Q: A tyrosine stands in a loop of the target, a CcdB family protein from Nevskia, beside strands bearing several nonpolar side chains. How does a 64-residue minibinder meet that site?

Target sequence: MAQFDVHAVPAADADYAPYLVELQSDLVSGLDTALVAPLVRRADAGPIVHHLNPVIRFGDDELVLRIGELVSLPRTVLGRKVGSIKSDREALMAAIDVIFFGI

Starting binder: SSAVDFLMQAIKLVIRDLKKQGKKLTEDVLRAVYEGMKAEMPLNEDEKKEFYSKFKELMKEYQQ

In silico complex, binder last:
């Protein structure tokens, strides 16, 4: 488990977000909980503020990371890992800076 | 609201996990999950009402 890992939500439970993204640092990836934010389809996201809601391409999908909707969940709740958005780290860290530090 | 939609999704994921562990989904357990998720995200008053209303509907599914 690593920062920016993408987990699929089973279709039966995916009423809102088809994916969840881990946000916690790799240094704490051994904890029993994970901090996650939803990846929502761009079509379902409505208006976005780009520096707060990074637009992410994952496979053939265009998604929005709603990083302000951060929750902690037990790791046993997370579905199958299906990839990573680590390649978007610069945009993700910029959004984190805005949300937590106002910069 | 999108925040309430995500919190309801998160509750369902936790409930699914509790079922996999063999836990009995009593009213007390379901209310504890709700209160835990409510604490995760600041909600305005309209969102709080929406969240509680949706949680009450979910609880009806477990009264049987």
């Amino acid at each position: 488990m690593a920062q920016f890992d993408v987990h699929a939500v089973p279709a039966a439970d995916a009423d809102y977000a088809p994916y969840l993204v881990e946000l916690q640092s790799d240094l704490v990836s051994g904890l029993d909980t994970a901090l996650v934010a939803p990846l929502v389809r761009r079509a379902d996201a409505g208006p976005i503020v780009h520096h707060l809601n990074p637009v992410i391409r994952f496979g053939d999908d265009e998604l929005v990371l709603r990083i302000g909707e951060l929750v902690s969940l037990p790791r046993t709740v997370l579905g199958r890992k299906v990839g990573s958005i680590k390649s978007d780290r610069e945009a993700l860290m910029a959004a984190i800076d805005v949300i937590f530090f106002g910069i | 609201s999108s925040a309430v939609d995500f919190l309801m999704q998160a509750i369902k994921l936790v409930i699914r996990d509790l079922k996999k562990q063999g836990k009995k989904l009593t009213e007390d357990v379901l209310r504890a999950v709700y209160e835990g998720m409510k604490a995760e995200m600041p909600l305005n008053e309209d969102e709080k009402k929406e969240f509680y209303s949706k949680f009450k509907e979910l609880m009806k599914e477990y009264q049987q």

A: Its first helix runs past target Y16 and on to T76 and V77, while its second helix and the following loop meet target E69 through L73. All structures and binding outcomes here are predictions from computer models, not measurements. Each round builds on the parent sequence, the best design so far.

Q: Were the binder to carry F6E and Q21F, both in the first helix, how would it fare?

A: Likely far worse than the parent sequence. Binder F6 lies against target Y16, L20, P38, E69 and V71, whereas Q21 only grazes T76. The variant has no reliable pose, so its contacts are unknown. Putting a charge into that largely nonpolar pocket is a plausible cause.

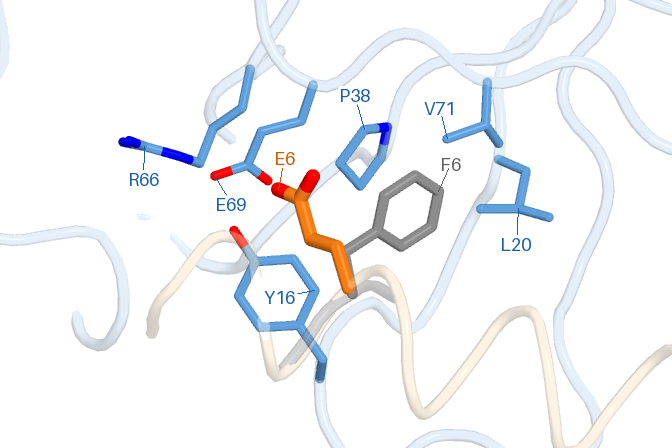
F6E, overlaid on the earlier pose near target Y16, L20, P38, E69 and V71, with the old side chain gray, the new one orange and target residues blue. Dashes in these pictures mark polar contacts in a single prediction; a bond that most other predictions lack is treated as absent in the text.

Q: Would taking A3E and D17A, in the same helix, improve our binder?

A: No, a setback is predicted. Binder A3 makes a backbone hydrogen bond to target E69; glutamate instead brings a like charge close to it. Alanine at binder position 17 still touches target V77 but loses the aspartate's hydrogen bond to T76. Either change could hurt.

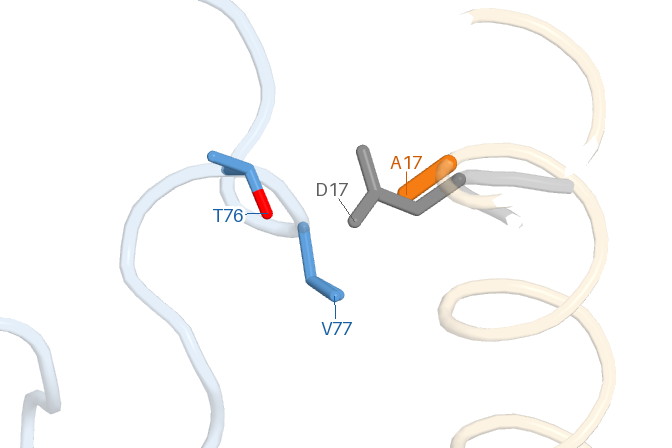
D17A beside target T76 and V77.

Q: Would a variant with F6V and Q9F bind better or worse?

A: Worse, by prediction. Valine retains target Y16 and E69 but no longer reaches L20, P38 or V71. The new ring at binder position 9 meets target V9, Y16, A17 and L20, giving up glutamine's hydrogen bonds to the backbone of target D13 and A17. Apparently a ring there cannot stand in for one at position 6.

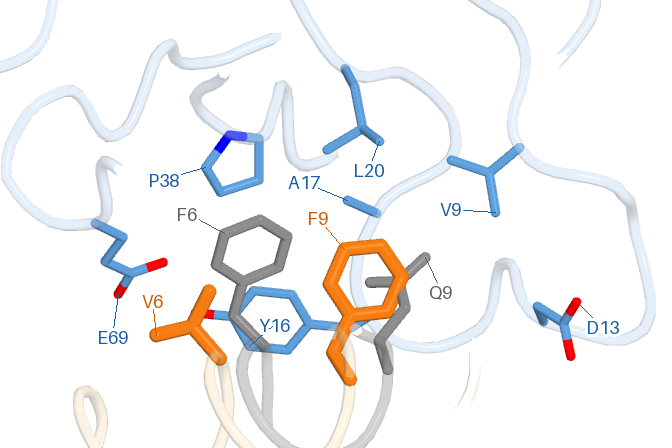
Q9F and F6V among target V9, Y16, A17, L20 and P38.

Q: Quick check on D17E with M41F, in the loop after the second helix: gain, loss or wash?

A: A large predicted loss. The longer acid still rests on target T76 and V77, but the hydrogen bond to T76 disappears. Phenylalanine touches target E69 just as methionine does, gaining no partner for its bulk. These contacts hardly explain so large a drop.

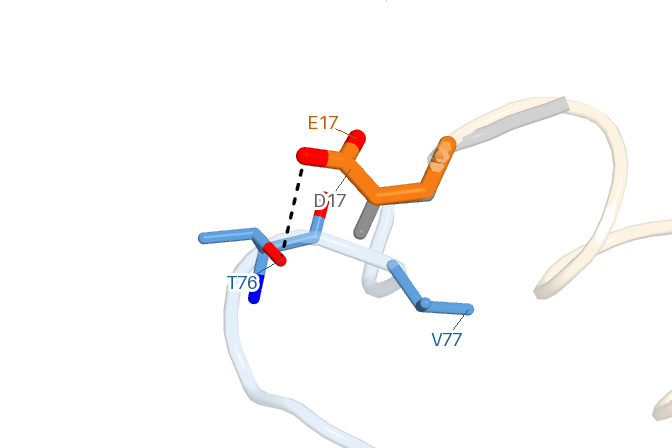
D17E next to target T76 and V77.

Q: How do Q9L and M41L alter the way the binder recognises the target?

A: Predicted recognition improves, and this becomes the parent sequence. Binder L9 trades backbone hydrogen bonds for nonpolar contact, adding target V9 to Y16 and A17. Binder L41 reaches target V71 as well as E69. Binder L13 and R16 also settle against target P10, though binder K12 loses its salt bridge to target D15. Better burial of nonpolar surface probably helps, but neither leucine can be credited alone.

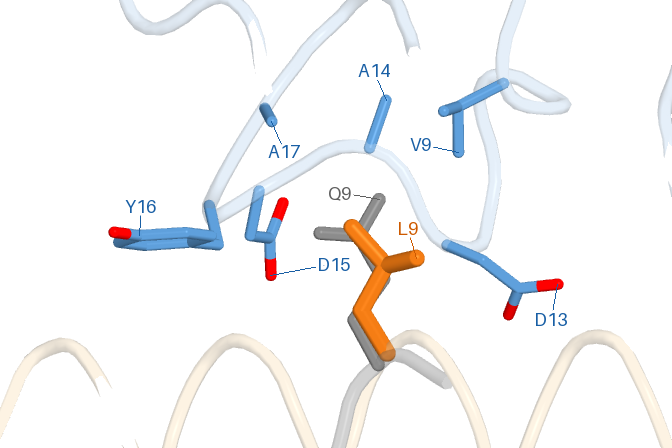
Q9L among target V9, D13, Y16 and A17.

Q: If the binder carried A3P and, in the second helix, E40Q, how would it compare?

A: Likely better, so both replacements join the parent sequence. Proline, like alanine in the parent sequence, only brushes target E69. Glutamine keeps glutamate's contact with target V71 and S72, including the hydrogen bond to the S72 backbone. Binder S2 gains a hydrogen bond to target Y16, and binder F6 reaches target A37. Proline may steady the start of the helix, and shedding a charge may suit a site with nearby acids.

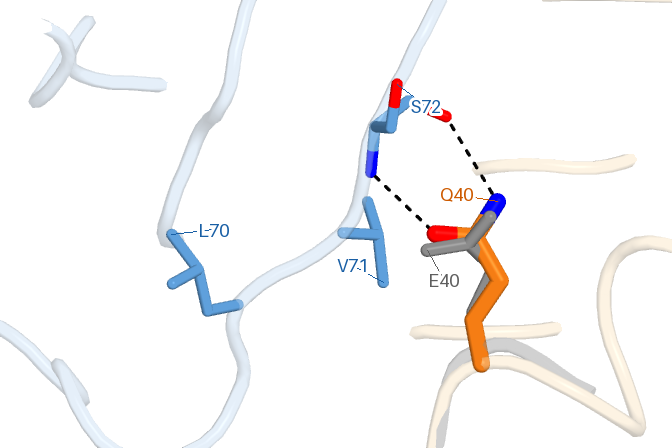
E40Q alongside target L70, V71 and S72.

Q: Would adopting V14Y in the first helix and M37V in the second be an improvement?

A: No, the models show a setback. Tyrosine builds contact with target L73, P74 and V77, where valine has very little. But shortening binder M37 removes its hold on target L73, and binder L9 slips from target Y16 and A17 toward D13. The added surface seems not to make up for that.

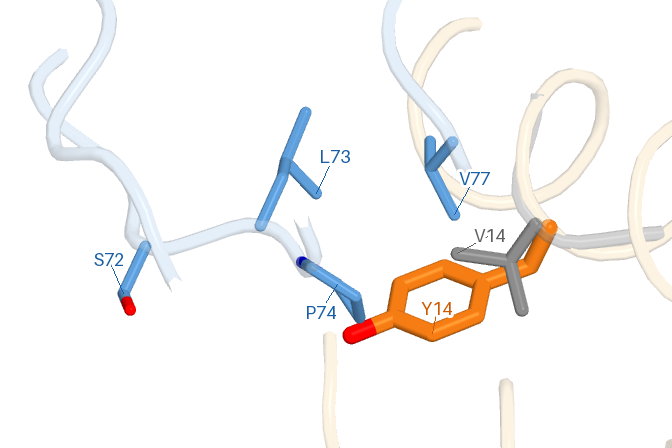
V14Y near target L73, P74 and V77.

Q: Does Q40V with L41I bind better or worse than the parent sequence?

A: Much worse, in the predictions. Both side chains touch target V71, but valine loses S72 and the hydrogen bond to its backbone, while isoleucine loses E69. Binder L9 again leaves target Y16 and A17. Side chains that branch close to the backbone may fit this corner poorly.

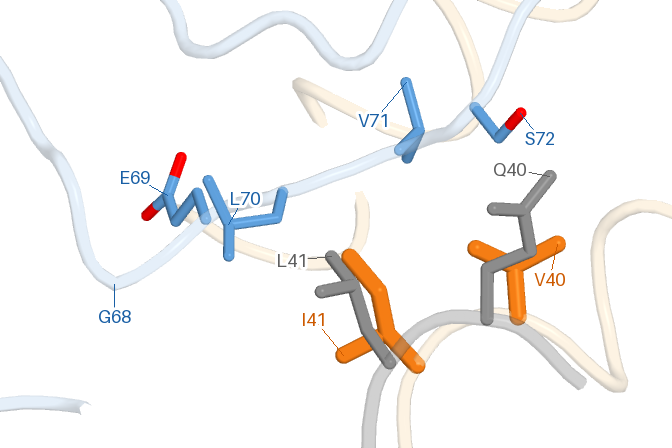
L41I and Q40V facing target E69, V71 and S72.

Q: And S2H with Q21L, in the first helix: gain, loss or wash?

A: A computed loss. Binder S2 hydrogen-bonds to target Y16 and E69. Histidine instead bonds to target R66 and leans on Y16 and A45. Leucine gives up glutamine's faint contact with target T76. The small hydroxyl may suit the helix tip better, though the two replacements are not separated.

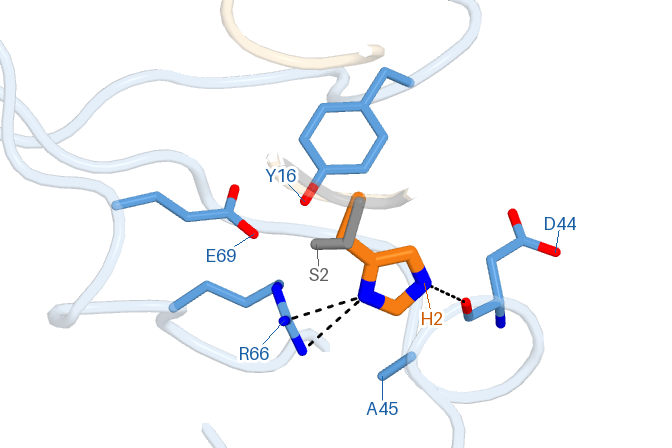
S2H among target Y16, A45, R66 and E69.

Q: What do L13A and L41P do to recognition?

A: It is predicted to worsen sharply, and no dependable pose emerges. In the parent sequence, binder L13 spans target P10 and V77, and binder L41 covers target E69 and V71. Alanine is probably too short to span that gap, and proline may distort the binder's loop.

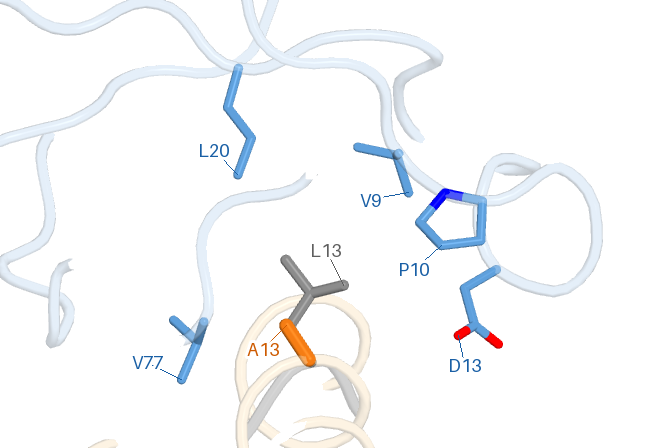
L13A near target V9, P10 and V77.

Q: Were the binder to carry Q40M and L41A, how would it do?

A: Likely far worse. Methionine touches target S72 but cannot reproduce the amide's hydrogen bond, and it loses V71. Alanine makes no lasting contact, so neither position now covers target V71. Binder L9 also loses its usual partners, suggesting that this corner helps seat the first helix.

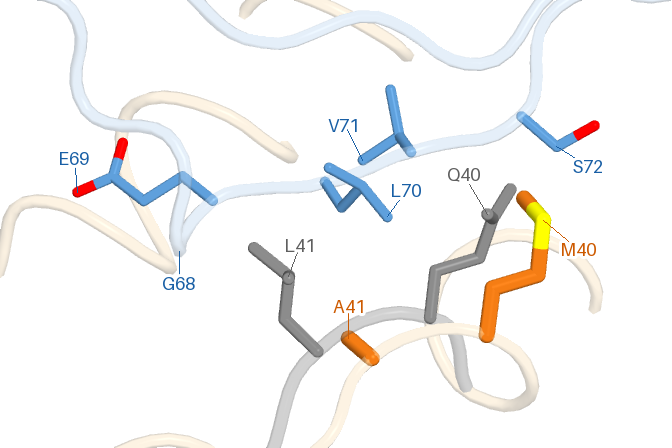
Q40M and L41A opposite target E69, V71 and S72.

Q: Would switching to R16L and D17G improve matters?

A: No, a setback is expected. Binder R16 forms a salt bridge with target D13 and rests on P10; leucine loses the bridge and scarcely reaches P10. Glycine removes the hydrogen bond to target T76 and most contact with V77. It may also loosen the helix.

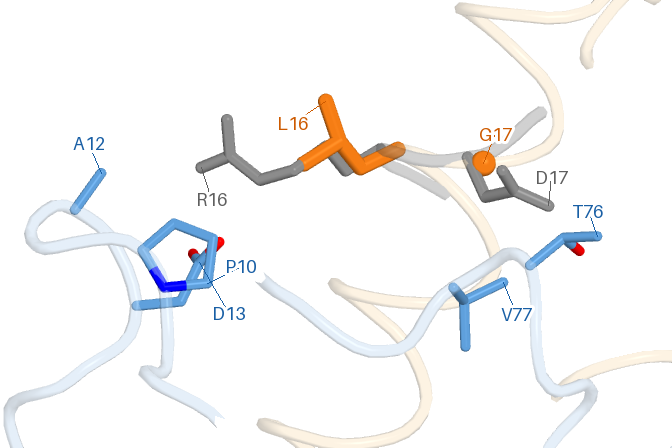
R16L and D17G near target P10, D13, T76 and V77.

Q: Is binding better or worse with S2N and F6I?

A: Worse, as modelled. Asparagine loses serine's hydrogen bonds, merely skimming target Y16, R66 and E69. Isoleucine holds target P38, E69 and V71 but not Y16, L20 or A37. With binder L9 shifting too, target Y16 loses much of its cover, a likely cost.

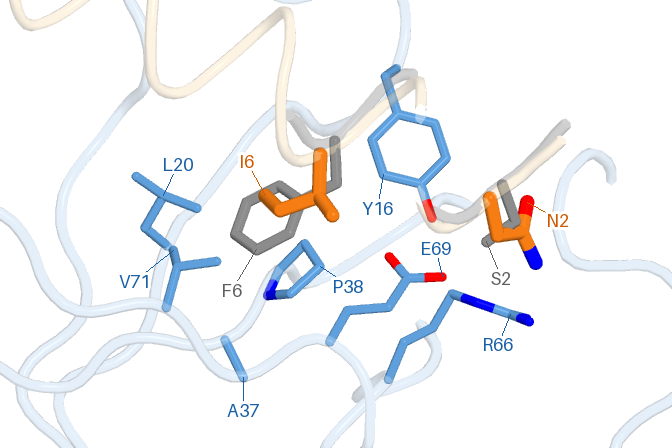
F6I and S2N around target Y16, L20, P38, E69 and V71.

Q: Quick check on F6Y and K20D, both in the first helix: gain, loss or wash?

A: A predicted loss. Tyrosine keeps all of phenylalanine's partners and adds a hydrogen bond to the backbone of target V36. Aspartate loses only lysine's glancing contact with target T76. The contacts do not explain the result; burying a hydroxyl or reversing a charge might carry the cost.

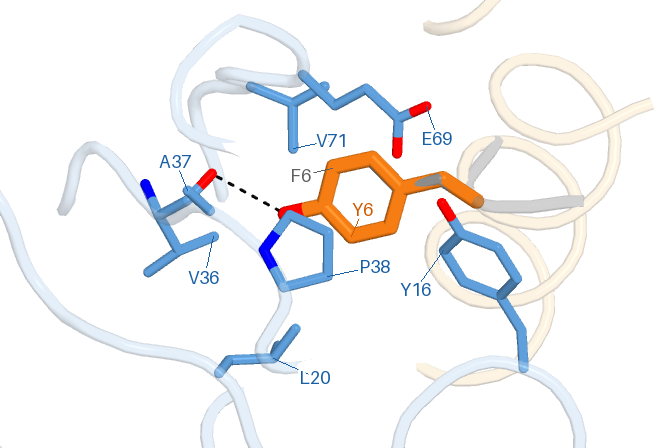
F6Y among target Y16, L20, V36, P38 and V71.

Q: How is recognition affected by L13S and D17E?

A: It worsens in the models. Small, polar serine loses target P10 and nearly loses V77. Glutamate once more lies against target T76 and V77 without the hydrogen bond, suggesting that aspartate's shorter reach positions the acid better.

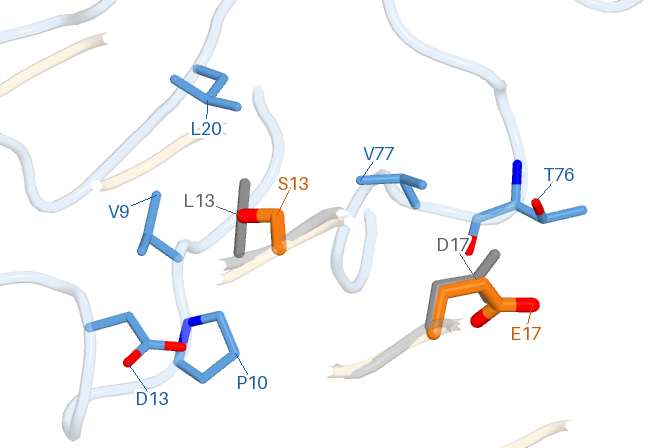
D17E and L13S near target P10, T76 and V77.

Q: How would a binder carrying L9M and L41E fare?

A: Likely worse. Methionine retains target V9, Y16 and A17 and adds L20. Glutamate, however, makes only fleeting contact with target E69, L70 and V71, and binder L13 loses target V77. An acid replacing leucine near target E69 is the more obvious suspect, though it is not isolated.

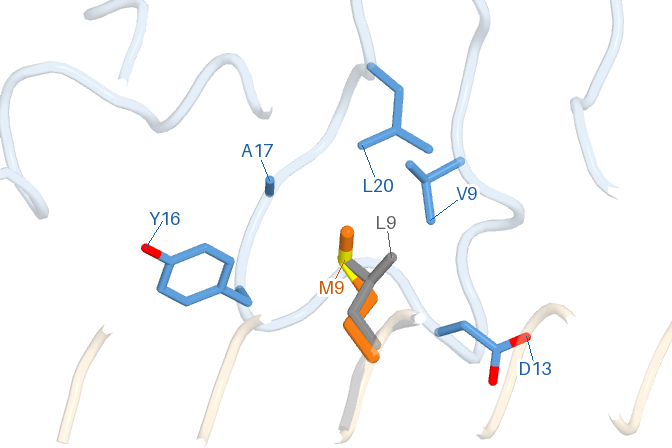
L9M among target V9, Y16, A17 and L20.

Q: Would taking F6L and L7F, neighbours in the first helix, improve the binder?

A: No, a large setback is predicted. Leucine, like isoleucine, keeps target P38, E69 and V71 while losing Y16, L20 and A37. The ring at binder position 7 finds no stable partner, where leucine at least grazes target V71. Binder L9 also leaves target Y16 and A17. Moving the ring one position along seems to take it out of the pocket.

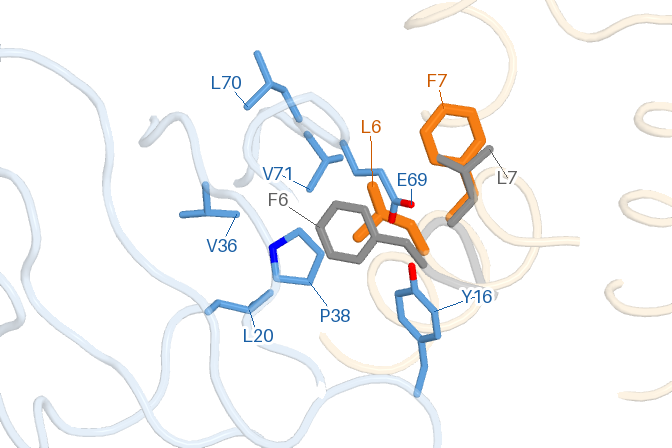
F6L and L7F near target Y16, L20, P38 and V71.

Q: Which design comes out best overall?

A: The one carrying A3P, Q9L, E40Q and M41L. It is predicted to bind far better than the starting binder, with a confidently modelled interface.

Final binder: SSPVDFLMLAIKLVIRDLKKQGKKLTEDVLRAVYEGMKAQLPLNEDEKKEFYSKFKELMKEYQQ

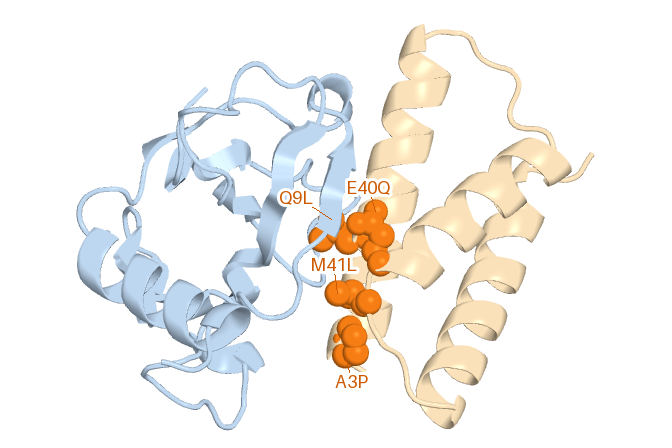
The whole final complex, with the target pale blue, the binder pale orange and the side chains that differ from the start as orange spheres.

Q: So what does this target want from a binder?

A: Since replacements come in pairs, individual preferences are inferences. The predictions favor a nonpolar core: phenylalanine at binder position 6, in the pocket between target Y16, L20, P38 and V71; leucine at 9, against target V9, Y16 and A17; leucine at 13, across target P10 and V77; methionine at 37, on target L73; and leucine at 41, over target E69 and V71.

Around that core they favor polar groups of suitable length: binder S2 for target Y16 and E69, binder R16 for target D13, binder D17 for target T76, and binder Q40 for the backbone of target S72. Proline is accommodated at binder position 3.

They disfavor losing the ring at position 6, shrinking 13, 37 or 41, making 40 nonpolar, and adding acids near target E69. Extra contacts offer no guarantee, as the variants with tyrosine at 6 or 14 show.